The bromodomain-containing protein of Guillardia theta poses a problem of mixed chemistry: a binder must cover a broad, largely nonpolar surface while accommodating the charged and polar groups around it. The starting design is a 69-residue minibinder that lays two helices across this site.

Target sequence: MNLRSKSWPFLEPVDPVSMNAYDYFEVVKRPMDLGTVDKKLENNQYSTCAYLLYDVLSTFKNACLYNPPENKVHQLAQDMLKIVEEACVSSPVLRTAYQFANRKLKDEESQASGESCGSGEDQASEKRDEPDT

Starting binder: MSKEEKERLKFAEEAAEFAESFAKPIKKYMKKKKKKKKGKEEKEELEEEIIYLAKLVREIFKLLSKFFR

Backbone model:
Amino acid sequence: MNLRSKSWPFLEPVDPVSMNAYDYFEVVKRPMDLGTVDKKLENNQYSTCAYLLYDVLSTFKNACLYNPPENKVHQLAQDMLKIVEEACVSSPVLRTAYQFANRKLKDEESQASGESCGSGEDQASEKRDEPDT
Amino acid sequence: MSKEEKERLKFAEEAAEFAESFAKPIKKYMKKKKKKKKGKEEKEELEEEIIYLAKLVREIFKLLSKFFR
């Protein structure tokens, strides 16, 4: 296993061809990486810190979702999730935003696995019409 | 004062505390990994992982600072 030169999807968008991961977009419906977060910041696309944290968490959650648990990328992503969680919950400024972002991720998991009518909290049409290109 | 201005001031006042909030989890992680790895080749791999993890944390901190700035 090449740990020195391996491609790290966290800093740039995952390239399924170069990573030999041709089913990547079938498994990961909302790709995200820290480079994309930086570009969205430059384009003023974050109205709250919670949405920025949501994208940061999604970056690592996607790696855990796609890669099996014994994979080094999965393990590093898990470690990052723990570090970010600990840092955010210990910061009064970030704690509430982190809790919101983490809740949003859990709501996505519920929508993907256990579909219910109208979901109740958000406008259902927006969630139902979320096709990934 | 607007809600956004209050939040920016609060974040700026806590910037040092915020930076420390990230430093502690990293130190804890590094200590835990050193305890598990004893071999020479395992230590080289661990150093690469720690360096990359520190880079990722620094990027996240930069992103948060940019948002509040």

All structures and binding effects described here are computed predictions, not experimental measurements. Each round mutates the best design so far, called the reference, and is judged against it.

## Round 1: Positions 18, 29, 63 and 66

The mutations are F to Q at position 18, Y to R at 29, L to I at 63 and K to V at 66. Predicted affinity decreases sharply. No reliable complex emerges, so only the old contacts can guide interpretation. In helix 1, F18 covers target L94 and Y29 hydrogen-bonds to target D79. In helix 2, L63 meets target L34 and V37, and K66 forms a salt bridge with target D38 that valine cannot make.

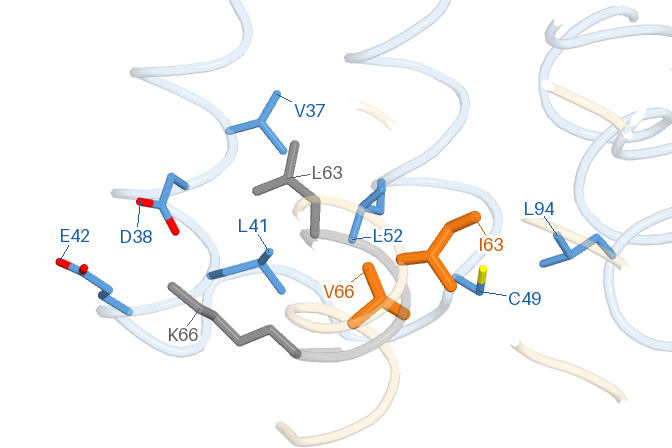
L to I at 63 and K to V at 66, overlaid on the earlier pose near target V37, D38 and L41, with old side chains gray, new ones orange and target residues blue. The close-ups each come from a single predicted structure, whose polar contacts are dashed; the text counts only contacts that most of the models share.

## Round 2: Positions 45, 66 and 68

Helix 2 receives E to I at position 45, K to I at 66 and F to W at 68. The calculation strongly disfavors the set and leaves its placement uncertain. Isoleucines cannot replace the salt bridges to target K72 and D38, and tryptophan may crowd target C49, V93 and L94.

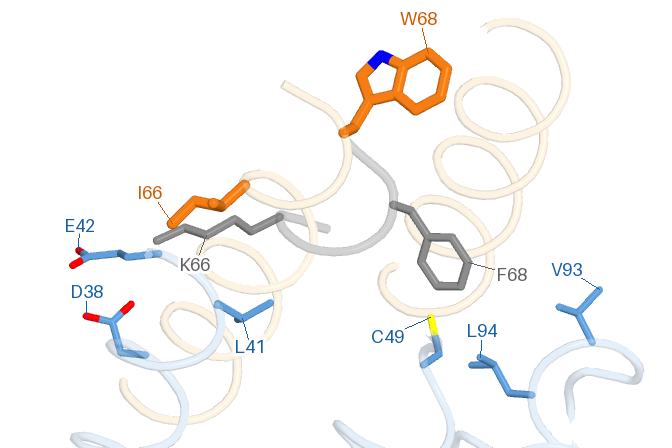
K to I at 66 and F to W at 68, with target D38, C49, V93 and L94.

## Round 3: Positions 11, 18, 22 and 48

Combining F to N at position 11, F to E at 18, F to D at 22 and E to A at 48 is expected to reduce affinity greatly. No dependable pose results. The three rings face nonpolar target V93, L94 and A87, where polar replacements would shed water without compensation. The salt bridge to target R4 also loses its partner, E48.

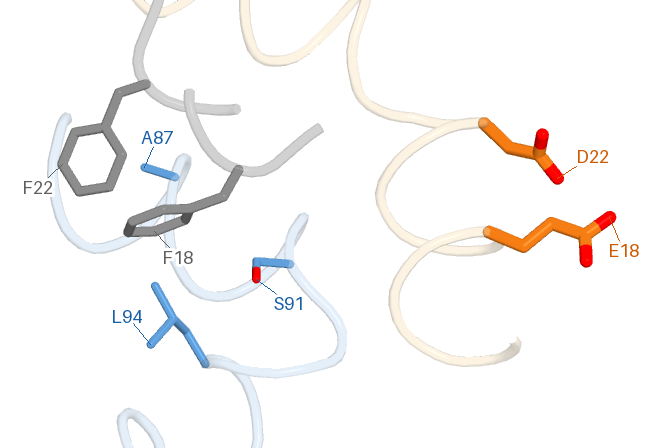
F to E at 18 and F to D at 22, overlaid on the earlier pose near target A87 and L94.

## Round 4: Positions 11, 22, 63 and 64

F to Y at positions 11 and 22, L to A at 63 and L to E at 64 are predicted to be highly deleterious. The binding geometry is unresolved. Alanine plausibly leaves a gap beside target V37, while glutamate would bring charge against target L94.

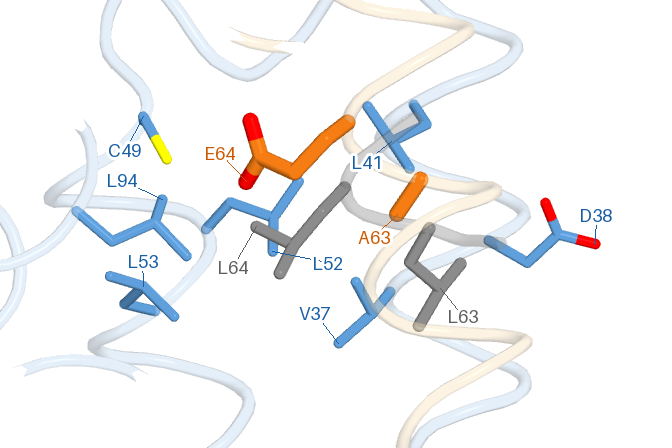
L to A at 63 and L to E at 64, overlaid on the earlier pose near target V37 and L94.

## Round 5: Position 53

With L to V at position 53, predicted affinity increases, and the variant becomes the reference. This helix 2 leucine touches target L76, M80 and I83, whereas valine reaches only M80. Binder E17 gains contact with target P92, while binder Y29 loses its hydrogen bond to target D79. The shorter side chain may let the helices settle differently, although the contacts alone do not explain the gain.

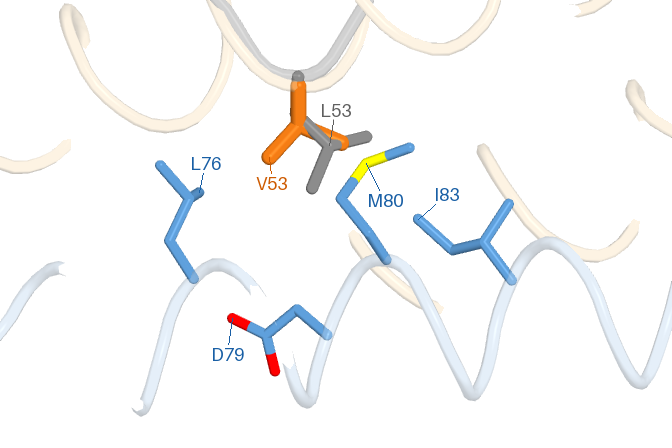
L to V at 53, with target L76, M80 and I83.

## Round 6: Positions 18, 21 and 33

F to W at position 18, S to L at 21 and K to N at 33 are together expected to reduce affinity. In helix 1, leucine keeps the serine's contact with target A87, but tryptophan no longer rests on target L94, and asparagine gives up the salt bridge to target D79. Either loss could contribute.

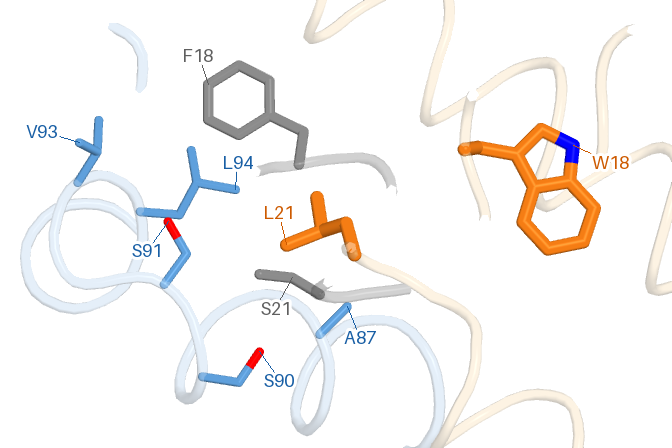
S to L at 21 and F to W at 18, with target A87 and L94.

## Round 7: Positions 17, 25, 45 and 52

Next come E to D at position 17, P to Y at 25, E to A at 45 and Y to Q at 52. Predicted affinity falls steeply, and no credible complex forms. Tyrosine may be too bulky where proline meets target I83, E86 and A87. Glutamine removes the ring lying against target W8 and L76, and alanine cannot pair with target K72.

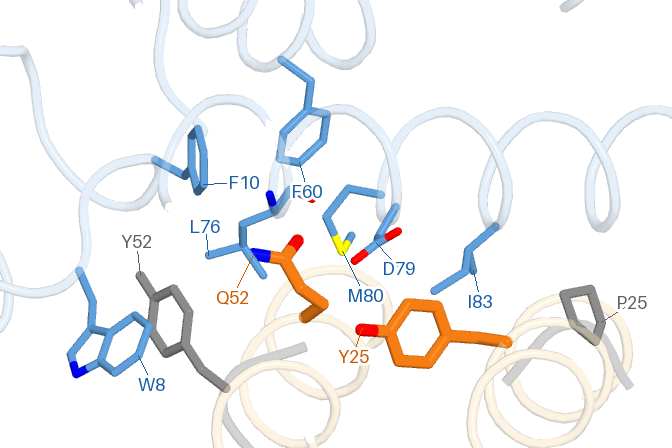
P to Y at 25 and Y to Q at 52, overlaid on the earlier pose near target W8, L76 and I83.

## Round 8: Position 26

I to Q at position 26 is strongly disfavored by the calculation. The variant cannot be placed with confidence. Because this helix 1 isoleucine only grazes target I83, its contacts do not explain the effect; it may support the binder's own fold.

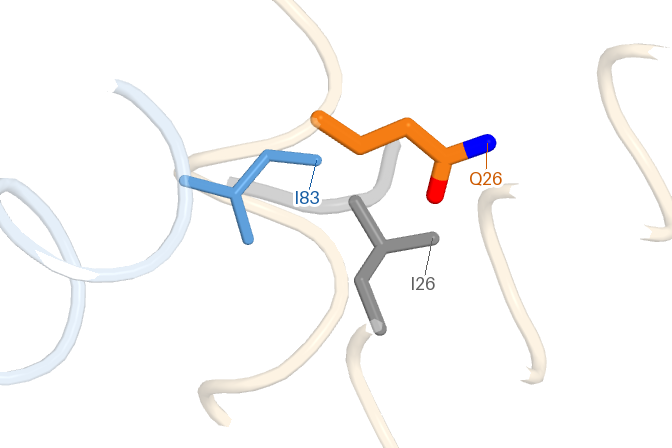
I to Q at 26, overlaid on the earlier pose beside target I83.

## Round 9: Positions 18, 45, 66 and 67

F to A at position 18, E to R at 45, K to N at 66 and F to Y at 67 bring a large decrease in predicted affinity. The pose is undetermined. Alanine offers target L94 less cover, arginine may repel target K72, and asparagine cannot form salt bridges with target D38 and E42. Tyrosine adds a hydroxyl to the ring nestled among target L41, Y46 and L52.

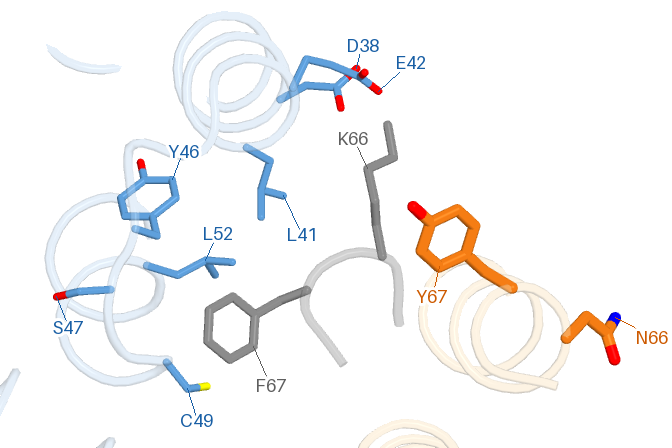
F to Y at 67 and K to N at 66, overlaid on the earlier pose near target D38, E42, Y46 and L52.

## Round 10: Positions 17, 25 and 30

E to D at position 17, P to A at 25 and M to A at 30 are predicted to be highly beneficial, and all are carried forward. Where glutamate touches target P92, the shorter aspartate hydrogen-bonds to target S91 and the V93 backbone. Alanine at 25 keeps only the contact with target A87 and may regularize helix 1, while position 30 stays off the interface. Binder S21 and Y29 gain hydrogen bonds to target S90 and D79, respectively. No single mutation can be credited.

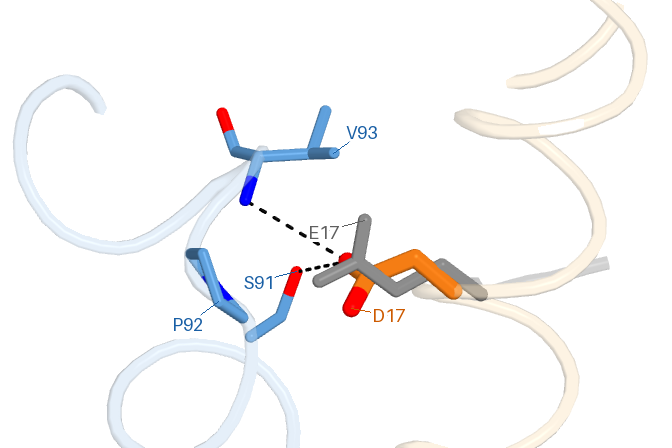
E to D at 17, with target S91, P92 and V93.

## Round 11: Position 52

Y to F at position 52 is predicted to be neutral, so the reference stands. The helix 2 ring loses its hydrogen bond to the backbone of target P9, keeps its packing against target W8, P9 and L76, and adds F10. The hydroxyl appears dispensable.

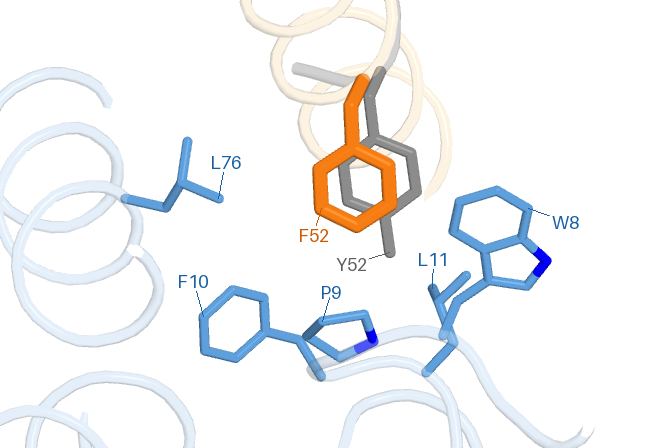
Y to F at 52, with target W8, P9, F10 and L76.

## Round 12: Positions 14, 18, 52 and 64

The calculation heavily disfavors E to K at position 14, F to M at 18, Y to H at 52 and L to A at 64. It finds no trustworthy arrangement. The mutations reverse a charge beside target V93, alter the packing on target L94, and offer target W8 a smaller, more polar ring.

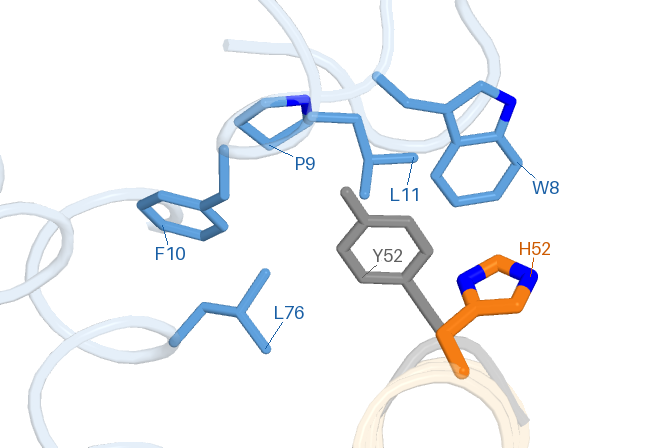
Y to H at 52, overlaid on the earlier pose near target W8, P9 and L76.

## Round 13: Position 25

A to F at position 25 is expected to reduce affinity substantially. Alanine sits against target A87, but phenylalanine merely brushes target I83 and E86, and binder D17 loses its hydrogen bonds to the target loop. Bulk here probably displaces helix 1.

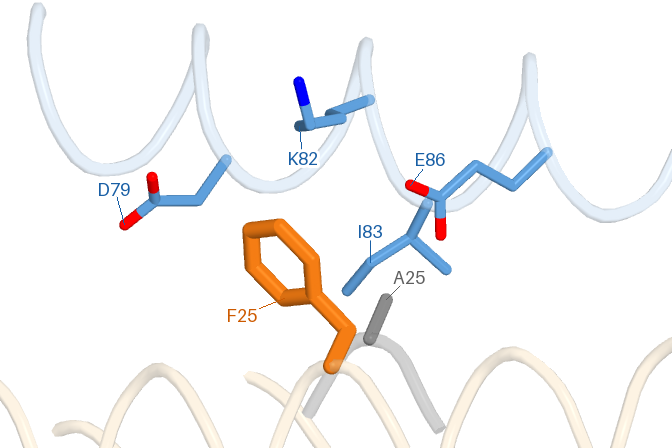
A to F at 25, with the old binder overlaid on the new pose near target I83 and E86.

## Round 14: Position 49

After E to S at position 49, predicted affinity decreases markedly. The salt bridge from helix 2 to target K72 disappears, and serine only skims target L3. The distant hydrogen bonds of binder D17 also vanish, suggesting that this ion pair helps orient the whole binder.

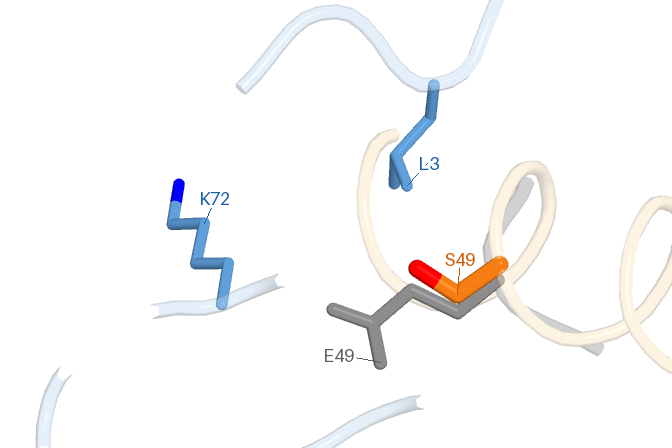
E to S at 49, with target L3 and K72.

## Round 15: Positions 18, 25 and 48

F to T at position 18, A to R at 25 and E to W at 48 are predicted to be strongly deleterious. Threonine still touches target L94 and adds a hydrogen bond to target S91, while position 48 makes no lasting contact. Arginine lies on target E86 instead of A87, and binder D17 again loses its hydrogen bonds, consistent with crowding at 25.

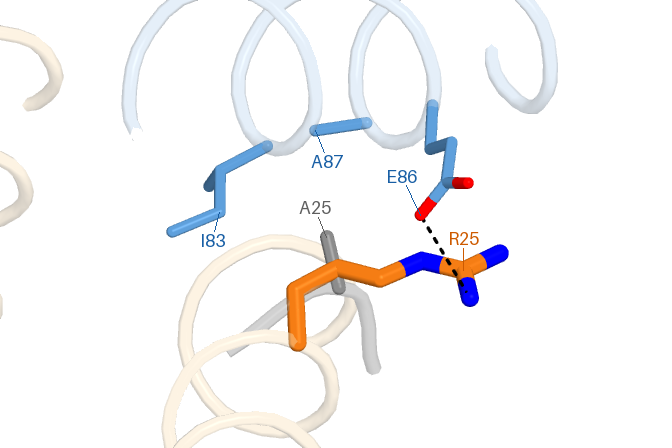
A to R at 25, with target I83, E86 and A87.

## Round 16: Positions 55, 64 and 67

K to R at position 55, L to A at 64 and F to W at 67 greatly lower predicted affinity. No convincing pose is found. K55 hardly reaches target L11, so likelier causes are reduced packing on target L94 or overfilling of the pocket around target L41, Y46 and L52.

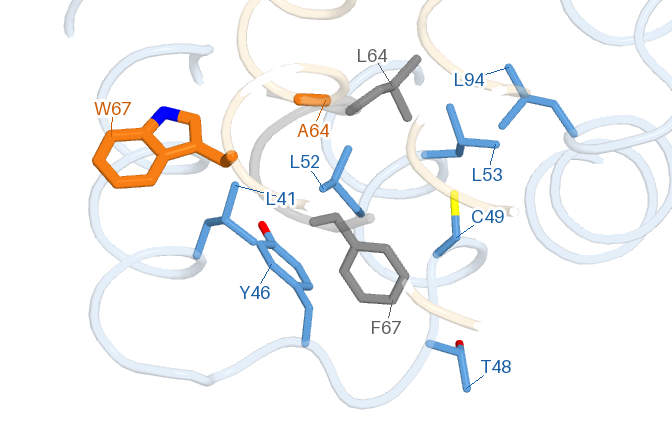
F to W at 67 and L to A at 64, overlaid on the earlier pose near target L41, Y46, L52 and L94.

## Round 17: Positions 17, 21, 28 and 56

This round combines D to W at position 17, S to Y at 21, K to A at 28 and L to Y at 56. The set is strongly disfavored by the calculation, and its docking remains uncertain. It replaces the partners of target S91, S90 and E86, and tyrosine may not fit where leucine meets target F10, L11 and M80.

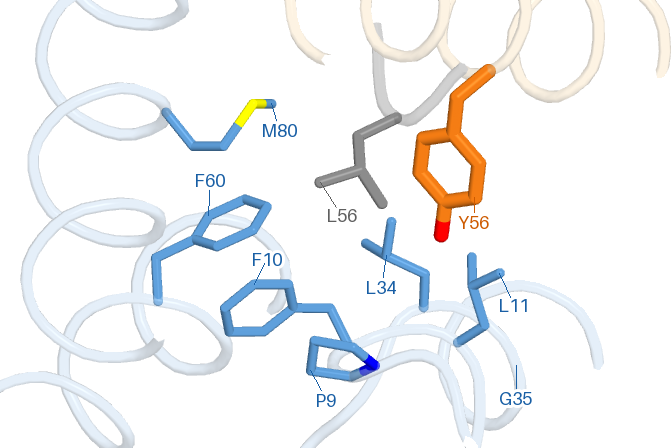
L to Y at 56, overlaid on the earlier pose near target F10, L11 and M80.

## Round 18: Positions 18, 21, 41 and 52

F to I at position 18, S to H at 21, E to K at 41 and Y to F at 52 are expected to enhance affinity, and all are retained. Isoleucine covers target V93 as well as L94. Histidine keeps a hydrogen bond to target S90, adds one to its backbone and packs against target S91, although binder D17 releases the V93 backbone. Position 41 stays clear of the target, and F52 again reaches target F10. Since that mutation is neutral alone, the helix 1 changes are plausible, but unisolated, sources of the gain.

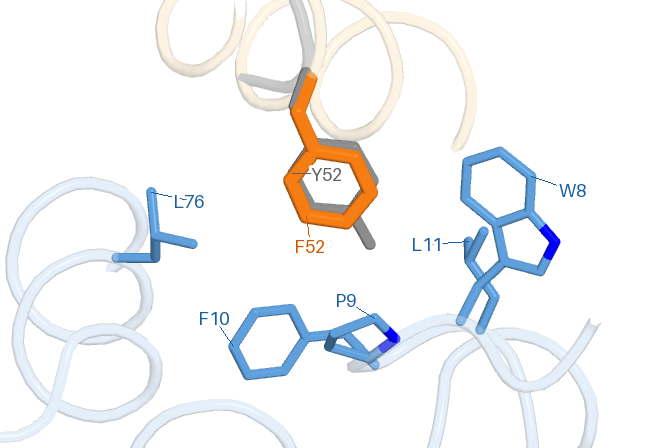
Y to F at 52, with target W8, P9, F10 and L76.

## What the predictions favor

The best design carries the mutations of rounds 5, 10 and 18. Its interface is modelled with confidence, and its predicted affinity is far above that of the starting design.

Final binder: MSKEEKERLKFAEEAADIAEHFAKAIKKYAKKKKKKKKGKKEKEELEEEIIFVAKLVREIFKLLSKFFR

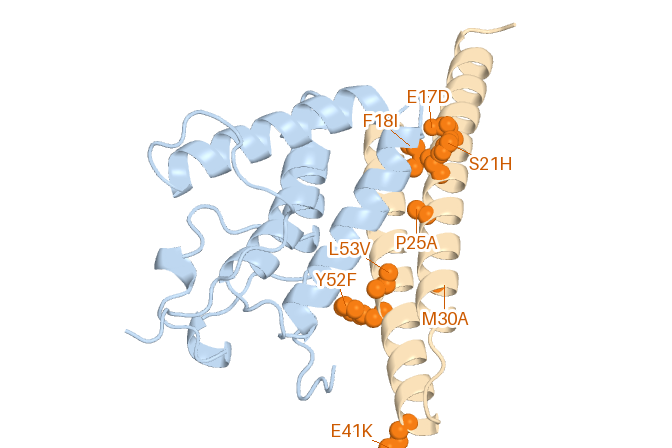
The final complex, with the target pale blue, the binder pale orange and side chains that differ from the start as orange spheres.

The predictions favor a continuous nonpolar face on binder helix 2: phenylalanine or tyrosine at 52, valine over leucine at 53, aliphatic residues at 56, 57, 60, 63 and 64, and phenylalanines at 67 and 68. On helix 1, they favor hydrophobic residues at 18, 22 and 26 and a small one at 25.

Around this core, the preferred design pairs binder D17 and H21 with target S91 and S90, binder K28 with target E86, binder Y29 and K33 with target D79, binder E49 with target K72, and binder K66 with target D38 and E42.

Single mutations argue most clearly against bulk at 25, glutamine at 26 and loss of the carboxylate at 49. Combined mutations argue more tentatively against burying charge, shrinking the leucines at 63 and 64, or enlarging the rings at 67 and 68.